# Nanobody replacements against the surface composition regulator of Enterobacterales

Target, surface composition regulator: MINFEKIILEYSEQYTDFAASTIAFMESQEKKIDADEISRRIPQEKRPFFNERLGHYRDIYRPQQ

Starting nanobody (VHH), numbered sequentially along the chain: QVQLQESGGGLVQAGGSLRLSCAASGTIFIIFIMGWYRQAPGKEREFVAAIFPHGGTFYADSVKGRFTISRDNAKNTVYLQMNSLKPEDTAVYYCAVEVLEDDVPYFGFYWGQGTQVTVSS

Predicted starting complex, target first:
């Protein structure tokens, strides 16, 4: 499947940060999101960065009711 | 489901211009990447251009300086302005998107049906 793989490699930090922010936001809205499936699209060398950003955004988007 | 509707293709003389549009509709929560591929007869489908939600762009070397990609996030629409067209640009152009749909827990990838661009010499 063609899936923008070359572009993801070129802009990996921007893609990674946006993906992490989106996952955390979806979780805060109690929507189904598969963080593991999405993480497989992140370049391997950027996965530690992805995990750090995901933790960061999960802290930001914590439900505040 | 997501549907992609391309428009703007046609026949044009070399040196001319065309503007392609692609509107995405359906059960869309967010569109991450929007872009264009093309396929000439007997050739593999090749990347043309892509645009990220925040405006970062990427182009194939063969089209840099001649093609400009843009998007309107409010309309879920991507555009490809094609200038200085050459016969080598003749192909079916396919819109492509990476999207998160309502109630789908991962990103999906969708192609449009394609629009023919023919550049005569």
């Amino acid at each position: 499947m063609i899936n923008f793989e070359k572009i993801i490699l070129e802009y990996s930090e921007q893609y990674t940060d946006f993906a992490a922010s989106t996952i955390a936001f979806m979780e805060s809205q109690e929507k189904k999101i598969d963080a593991d499936e999405i993480s497989r699209r992140i370049p391997q060398e950027k996965r530690p960065f992805f995990n750090e950003r995901l933790g960061h955004y999960r802290d930001i988007y914590r439900p505040q009711q | 489901q997501v549907q992609l509707q391309e428009s703007g293709g046609g026949l044009v003389q070399a040196g001319g211009s065309l503007r392609l549009s692609c509107a995405a509709s359906g059960t869309i929560f967010i569109i991450f990447i929007m872009g264009w591929y093309r396929q000439a007869p007997g050739k593999e489908r090749e990347f043309v251009a892509a645009i990220f939600p925040h405006g970062g762009t990427f182009y194939a070397d063969s089209v840099k300086g001649r093609f400009t990609i843009s998007r309107d996030n409010a309309k879920n629409t991507v555009y490809l302005q094609m200038n200085s067209l050459k016969p080598e640009d003749t192909a079916v152009y396919y819109c492509a998107v990476e999207v998160l749909e309502d109630d789908v827990p991962y990103f999906g990838f969708y192609w449009g049906q394609g629009t023919q661009v023919t550049v005569s010499s």

Nothing here was measured; all structures and binding effects are computational predictions.

## Trial 1: G56->Y/F107->Y

The predicted binding outcome for G56->Y/F107->Y, relative to the starting design, was a wash. The replacements added an aromatic ring in CDR2 and a hydroxyl in CDR3, but neither design could be placed reliably on the target, leaving no contacts to interpret. The starting design remained the current lead.

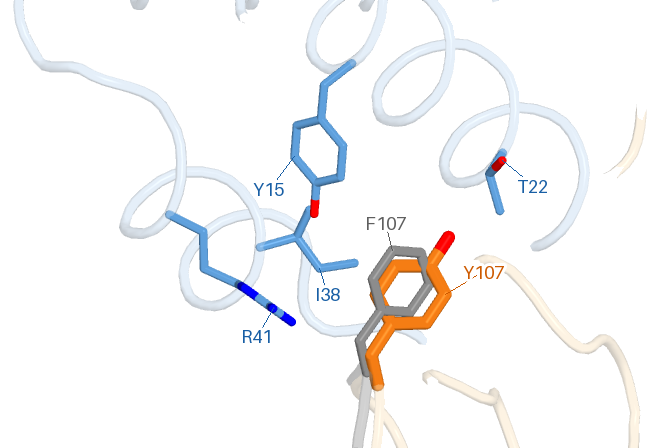
F107->Y with target Y15, T22, I38 and R41, showing the old side chain in gray, the new one in orange and target residues in blue. Throughout, dashed lines are the polar contacts of just the one model drawn; the discussion ignores those that don't recur across predictions.

## Trial 2: F29->Y/F58->R/F109->D

The F29->Y/F58->R/F109->D variant seemed, in the model, to bind more strongly than the current lead, and took its place. A credible pose emerged. In CDR1, Y29 rested against target M26 and K31. In CDR2, R58 lay along target I7, E10 and Y11, forming a salt bridge with E10 and a hydrogen bond to its backbone. In CDR3, D109 touched target I2 and paired with target R41. Complementary charges may have fixed the orientation, though no replacement was tested alone.

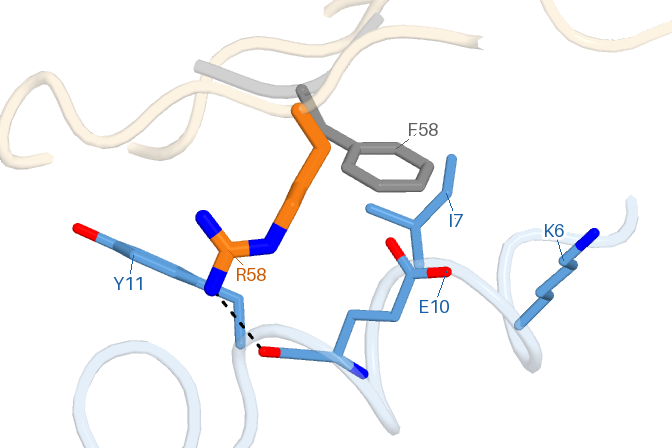
F58->R with target K6, I7, E10 and Y11.

## Trial 3: I33->T/A50->S/Y106->H

I33->T/A50->S/Y106->H rendered the binder far less sticky in the prediction, and was dropped. In the current lead, binder I33 (CDR1) sat against target F4, I8 and Y15, A50 (CDR2) grazed target I7, and Y106 (CDR3) met target E37. The variant had no reliable pose. Hydroxyls at 33 and 50 plausibly suited this hydrophobic patch poorly.

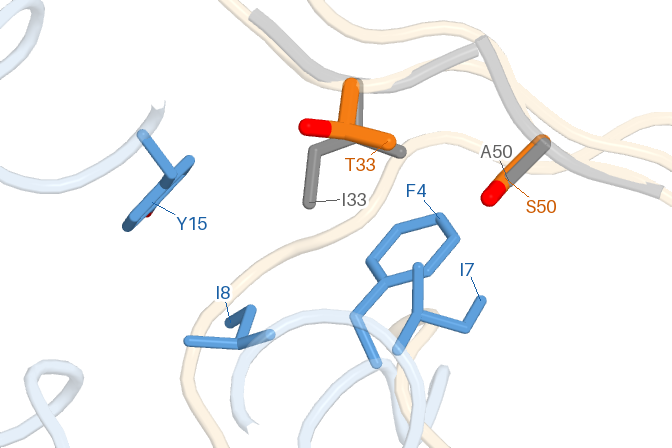
I33->T/A50->S, laid onto the earlier design's pose, with target F4, I7, I8 and Y15.

## Trial 4: F52->Y/A96->F

Against the current lead, the computed outcome for F52->Y/A96->F was a large loss. F52 in CDR2 had nestled against target I7, Y11 and Y15, and A96 in CDR3 against target I2. Both side chains grew, so crowding was a possible cause, but the variant's placement was too uncertain to tell. It was discarded.

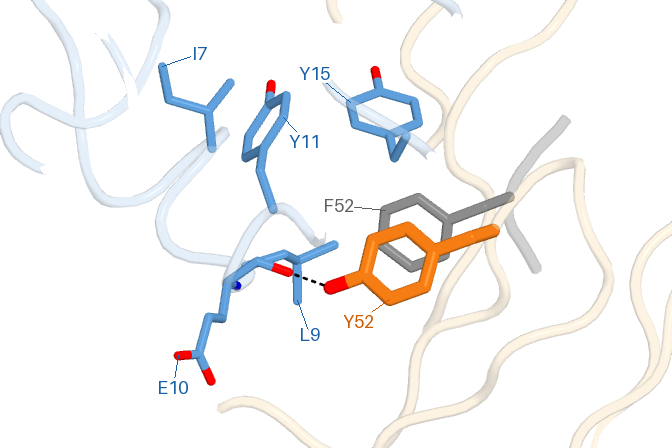
F52->Y with target I7, L9, E10, Y11 and Y15.

## Trial 5: G56->N/Y106->G

The G56->N/Y106->G variant was predicted to bind more strongly and became the current lead. G56 had offered only a backbone hydrogen bond to target Y11; N56 leaned on Y11 and hydrogen-bonded to target Q14, a natural partner for an amide. G106 merely brushed target E37 and I38, giving up the tyrosine's fuller contact with E37, and binder E98 stopped packing against target R41. The new polar contact or a more flexible CDR3 might have outweighed those losses.

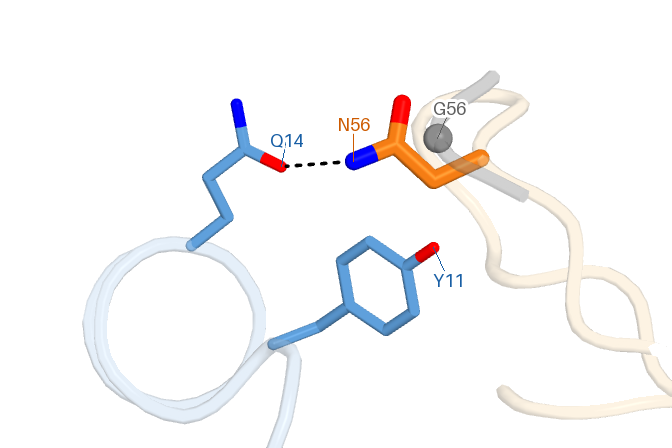
G56->N with target Y11 and Q14.

## Trial 6: F32->L/G106->S/F107->H

In the model, F32->L/G106->S/F107->H made the binder much less sticky, and was rejected. F32 in CDR1 had covered target Y15, F18, A19 and T22, while F107 lay against target Y15, I38 and R41. No dependable pose remained. Leucine and histidine probably filled these largely nonpolar sites less well, and serine may have restricted the loop at the lightly contacting G106.

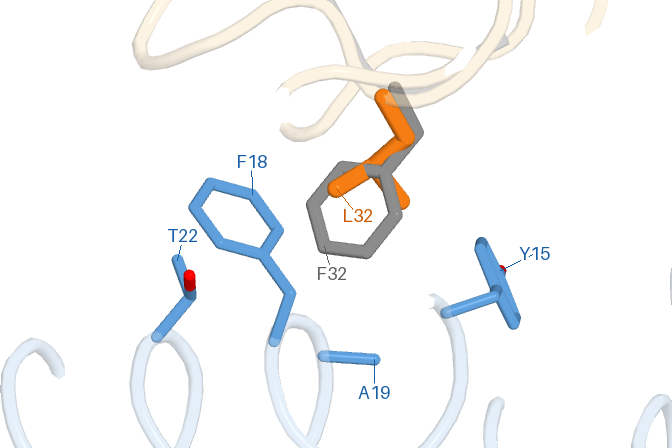
F32->L with target Y15, F18, A19 and T22.

## Trial 7: Y29->M/L100->I/F107->Q

The predicted result of Y29->M/L100->I/F107->Q was a steep loss, so the current lead stayed. Y29 had contacted target M26 and K31, L100 in CDR3 target I33, and F107 the site around target Y15. The variant could not be positioned with confidence. Removing two aromatic rings likely cost packing surface, and isoleucine's different branching may have added to the cost.

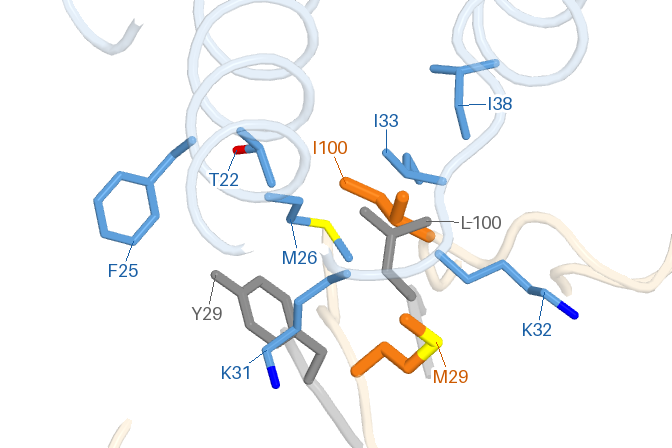
L100->I/Y29->M, laid onto the earlier design's pose, with target T22, F25, M26, K31, K32, I33 and I38.

## Trial 8: P53->V/E101->D

The P53->V/E101->D variant appeared far stronger in predicted binding and became the current lead. V53 in CDR2 met target F18, as proline had, and neither residue at 101 in CDR3 made a lasting target contact. Their neighbors shifted instead: binder F52 left target I7 and Y11 and gained Q14, while binder I33 and A50 settled against target I7 and binder F47 left it. Replacing the rigid proline may have let CDR2 reseat, but the contacts did not clearly explain so large a gain or separate the two replacements.

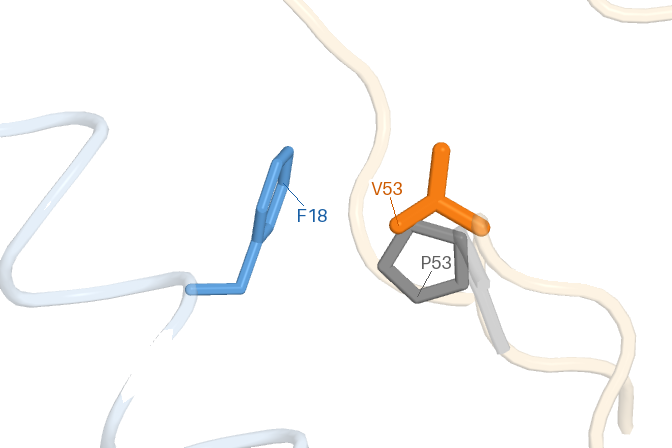
P53->V with target F18.

## Trial 9: V53->L/V104->S

V53->L/V104->S left the binder far less sticky by prediction, with no trustworthy pose, and was set aside. V53 had rested on target F18, and V104 in CDR3 had only skimmed target K32. Leucine may have been too long for a site that accommodated proline and valine, although serine could also have disturbed CDR3.

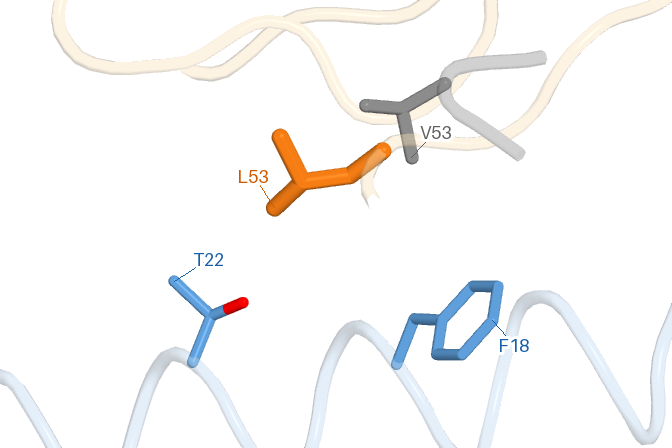
V53->L with target F18 and T22.

## Trial 10: F52->D/P105->F

Compared with the current lead, F52->D/P105->F gave a large computed loss and was not kept. F52 had fitted against target Q14, Y15 and F18. P105 in CDR3 had touched target I33 and D34, with a backbone-to-backbone hydrogen bond to D34. The pose became uncertain. Aspartate presumably put an unpaired charge among aromatic rings, while phenylalanine removed proline's restraint on the loop.

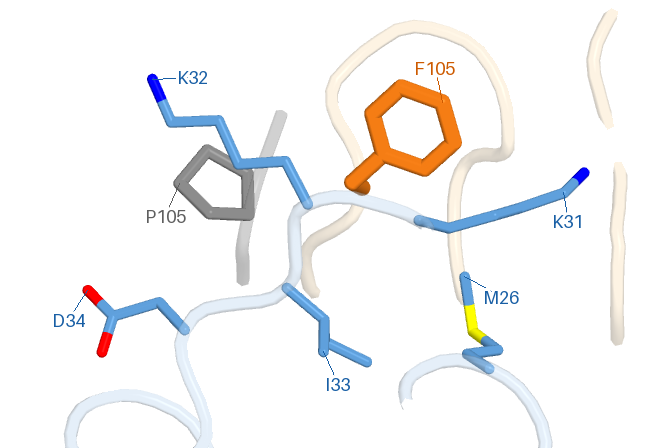
P105->F with target M26, K31, K32, I33 and D34.

## Trial 11: R58->F/P105->R

The R58->F/P105->R variant seemed to bind far more weakly in the model and was dropped. F58 contacted target I7, E10 and Y11, but could not reproduce arginine's salt bridge with E10. R105 kept the backbone hydrogen bond to target D34, yet exchanged packing against target I33 and D34 for a place beside the positive target K32. A lost attraction and a new repulsion probably outweighed relief of the like-charge contact between R58 and target K6.

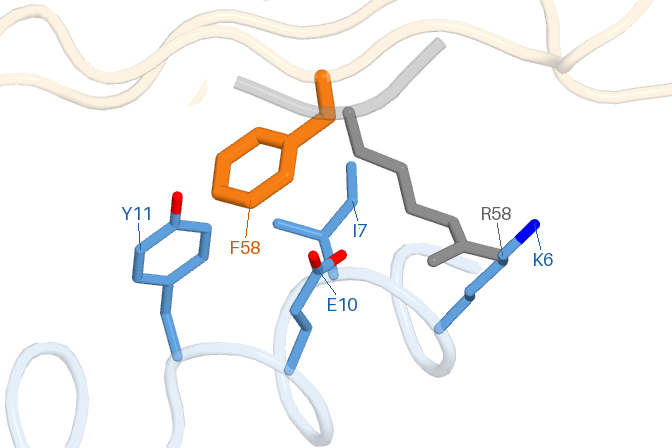
R58->F with target K6, I7, E10 and Y11.

## Trial 12: I30->W/T57->R/E98->G

I30->W/T57->R/E98->G sharply reduced the binder's predicted stickiness and was rejected. In the current lead, E98 in CDR3 lay against target F4, Y15 and R41, hydrogen-bonding to Y15 and forming a salt bridge with R41. I30 in CDR1 touched target F18, and the backbone of T57 in CDR2 bonded to target Y11. The variant lacked a credible pose. Glycine could supply none of glutamate's side-chain interactions, and the two bulkier residues may have caused crowding.

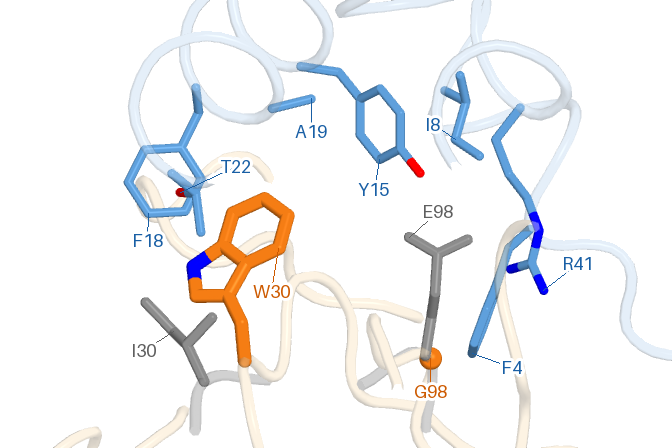
I30->W/E98->G, laid onto the earlier design's pose, with target F4, I8, Y15, F18, A19, T22 and R41.

## Trial 13: Y29->L/N56->R

The modelled outcome for Y29->L/N56->R was a heavy loss, and the current lead was retained. Y29 had spanned target T22, M26 and K31, and N56 had leaned on target Y11. No reliable placement was found. Like methionine earlier, leucine may have been a poor substitute for tyrosine's broad ring, but the long, charged R56 was an equally possible cause.

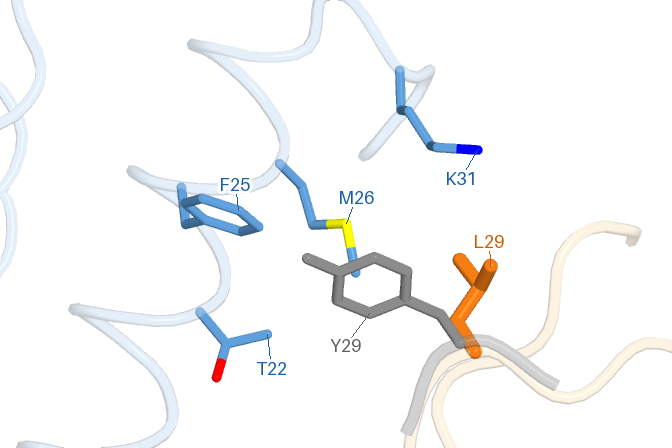
Y29->L with target T22, F25, M26 and K31.

## Trial 14: G106->R/D109->E

The G106->R/D109->E variant was expected to bind much less strongly than the current lead and was discarded. G106 had made glancing contact with target E37 and I38, while D109 touched target I2 and paired with R41. Arginine near E37 and a conserved negative charge near R41 were chemically reasonable, yet the pose became unreliable. The earlier contacts did not explain this loss.

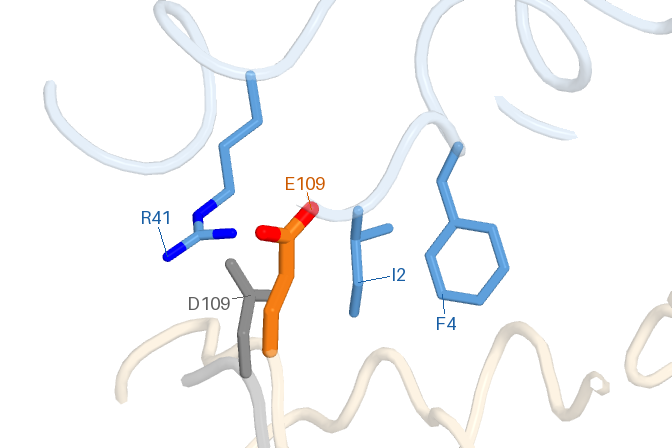
D109->E with target I2, F4 and R41.

## Trial 15: N56->Y/R58->H/G106->I

Computationally, N56->Y/R58->H/G106->I rendered the binder far less sticky, and it was not carried forward. Its position on the target was unresolved. Histidine, shorter and mostly neutral, was unlikely to sustain the salt bridge from R58 to target E10. The replacements also added bulk where N56 met target Y11 and where G106 grazed target E37 and I38.

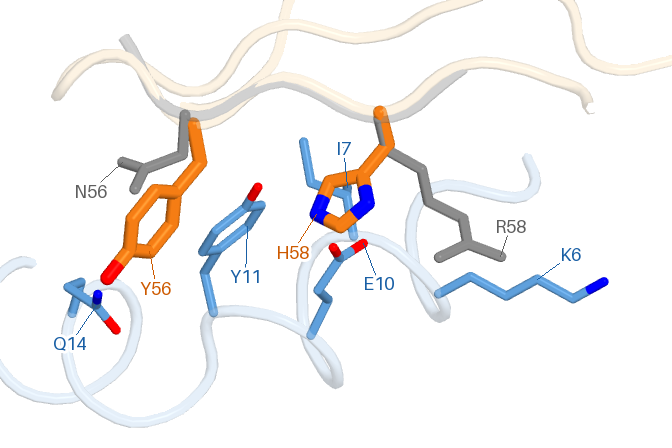
R58->H/N56->Y, laid onto the earlier design's pose, with target K6, I7, E10, Y11 and Q14.

## Trial 16: E98->D/P105->V

For E98->D/P105->V, the predicted outcome against the current lead was a large loss, and the variant was dropped. D98 kept the hydrogen bond to target Y15 and the salt bridge with R41, but of glutamate's packing partners it retained only F4. V105 lay against target K32 and I33 without the backbone bond to D34. Elsewhere, binder F47 gained target I7 and L100 gained target M26, while binder Y29, I33 and A50 lost target K31, I7 and F4, respectively. Preserving charge was apparently insufficient when reach and loop geometry changed together.

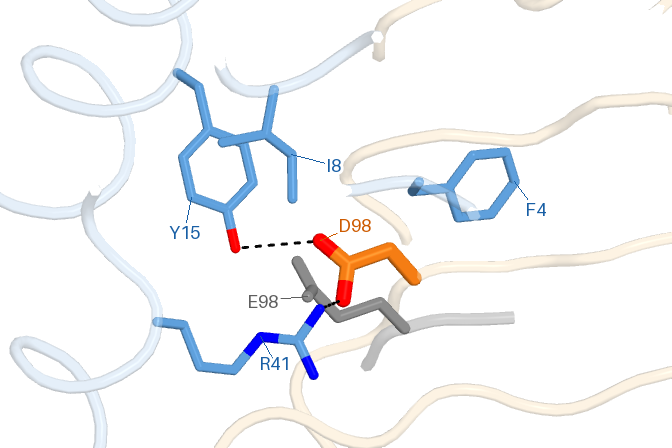
E98->D with target F4, I8, Y15 and R41.

## Trial 17: I30->S/L100->F

The I30->S/L100->F variant seemed a far weaker binder in the prediction and was not kept. S30 scarcely reached target F18, which isoleucine had packed against, and binder F52 also lost that ring. F100 contacted target T22, M26 and I38 in place of leucine's partner, target I33. Its broader contact apparently did not compensate for the loosened packing around F18.

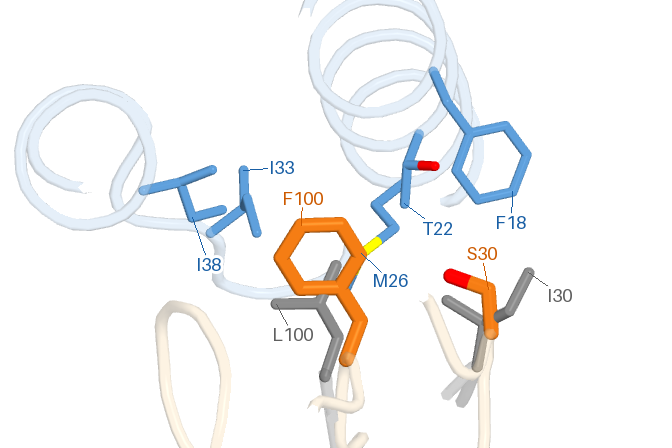
L100->F/I30->S with target F18, T22, M26, I33 and I38.

## Trial 18: I33->P/T57->V/V97->N

I33->P/T57->V/V97->N made the modelled binder much less sticky and was rejected. Binder I33 had filled the patch formed by target F4, I7, I8 and Y15, T57 had bonded through its backbone to target Y11, and V97 in CDR3 had brushed target I2 and F4. No convincing pose remained. Proline probably reduced packing and strained the backbone, while asparagine brought polarity to a nonpolar spot.

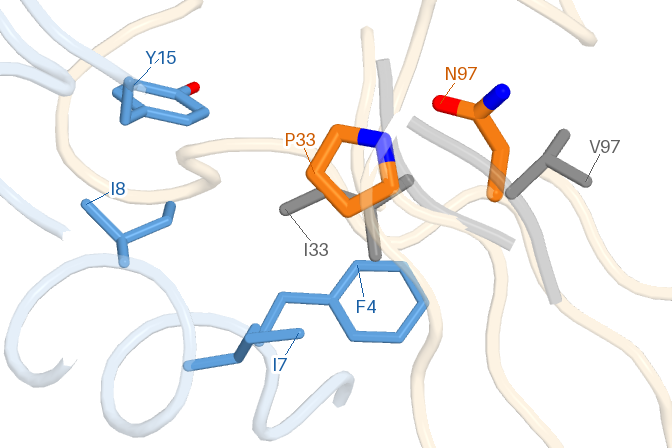
I33->P/V97->N, laid onto the earlier design's pose, with target F4, I7, I8 and Y15.

## The final design

The best design came from trial 8 and carried F29->Y/P53->V/G56->N/F58->R/E101->D/Y106->G/F109->D. It was predicted to bind far better than the starting nanobody, with a confidently modelled interface.

Final sequence: QVQLQESGGGLVQAGGSLRLSCAASGTIYIIFIMGWYRQAPGKEREFVAAIFVHGNTRYADSVKGRFTISRDNAKNTVYLQMNSLKPEDTAVYYCAVEVLDDDVPGFGDYWGQGTQVTVSS

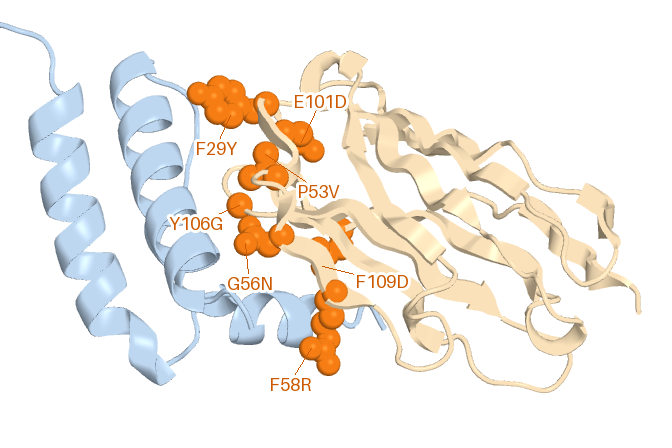
The whole final complex, with the target in pale blue, the binder in pale orange and side chains that differ from the start as orange spheres.

## What this target wants from a binder

The predictions favored close hydrophobic packing on the target's helices. Binder F32, F52 and F107 supplied aromatic rings around target Y15, and I33 and A50 covered target F4 and I7. Medium-sized aliphatic residues, I30 and V53, joined H54 against target F18. Y29 offered a broad ring to target T22, M26 and K31, while framework Y37 and W111 met target N3 and I2.

The favored polar contacts paired binder R58 with target E10, E98 with target Y15 and R41, D109 with target R41, and D102 with target K31. Binder N56 and the T57 backbone engaged target Y11. In CDR3, the predictions favored L100 against target I33, proline at 105 with its backbone bond to target D34, and glycine at 106.

The predictions argued against polar or smaller residues in the hydrophobic core, removing the charge at 58, and placing a positive charge beside target K32. Even conservative replacements at 52, 53, 98, 100 and 109 appeared in much weaker predicted binders. Because every trial combined replacements, these preferences remain inferences about individual positions.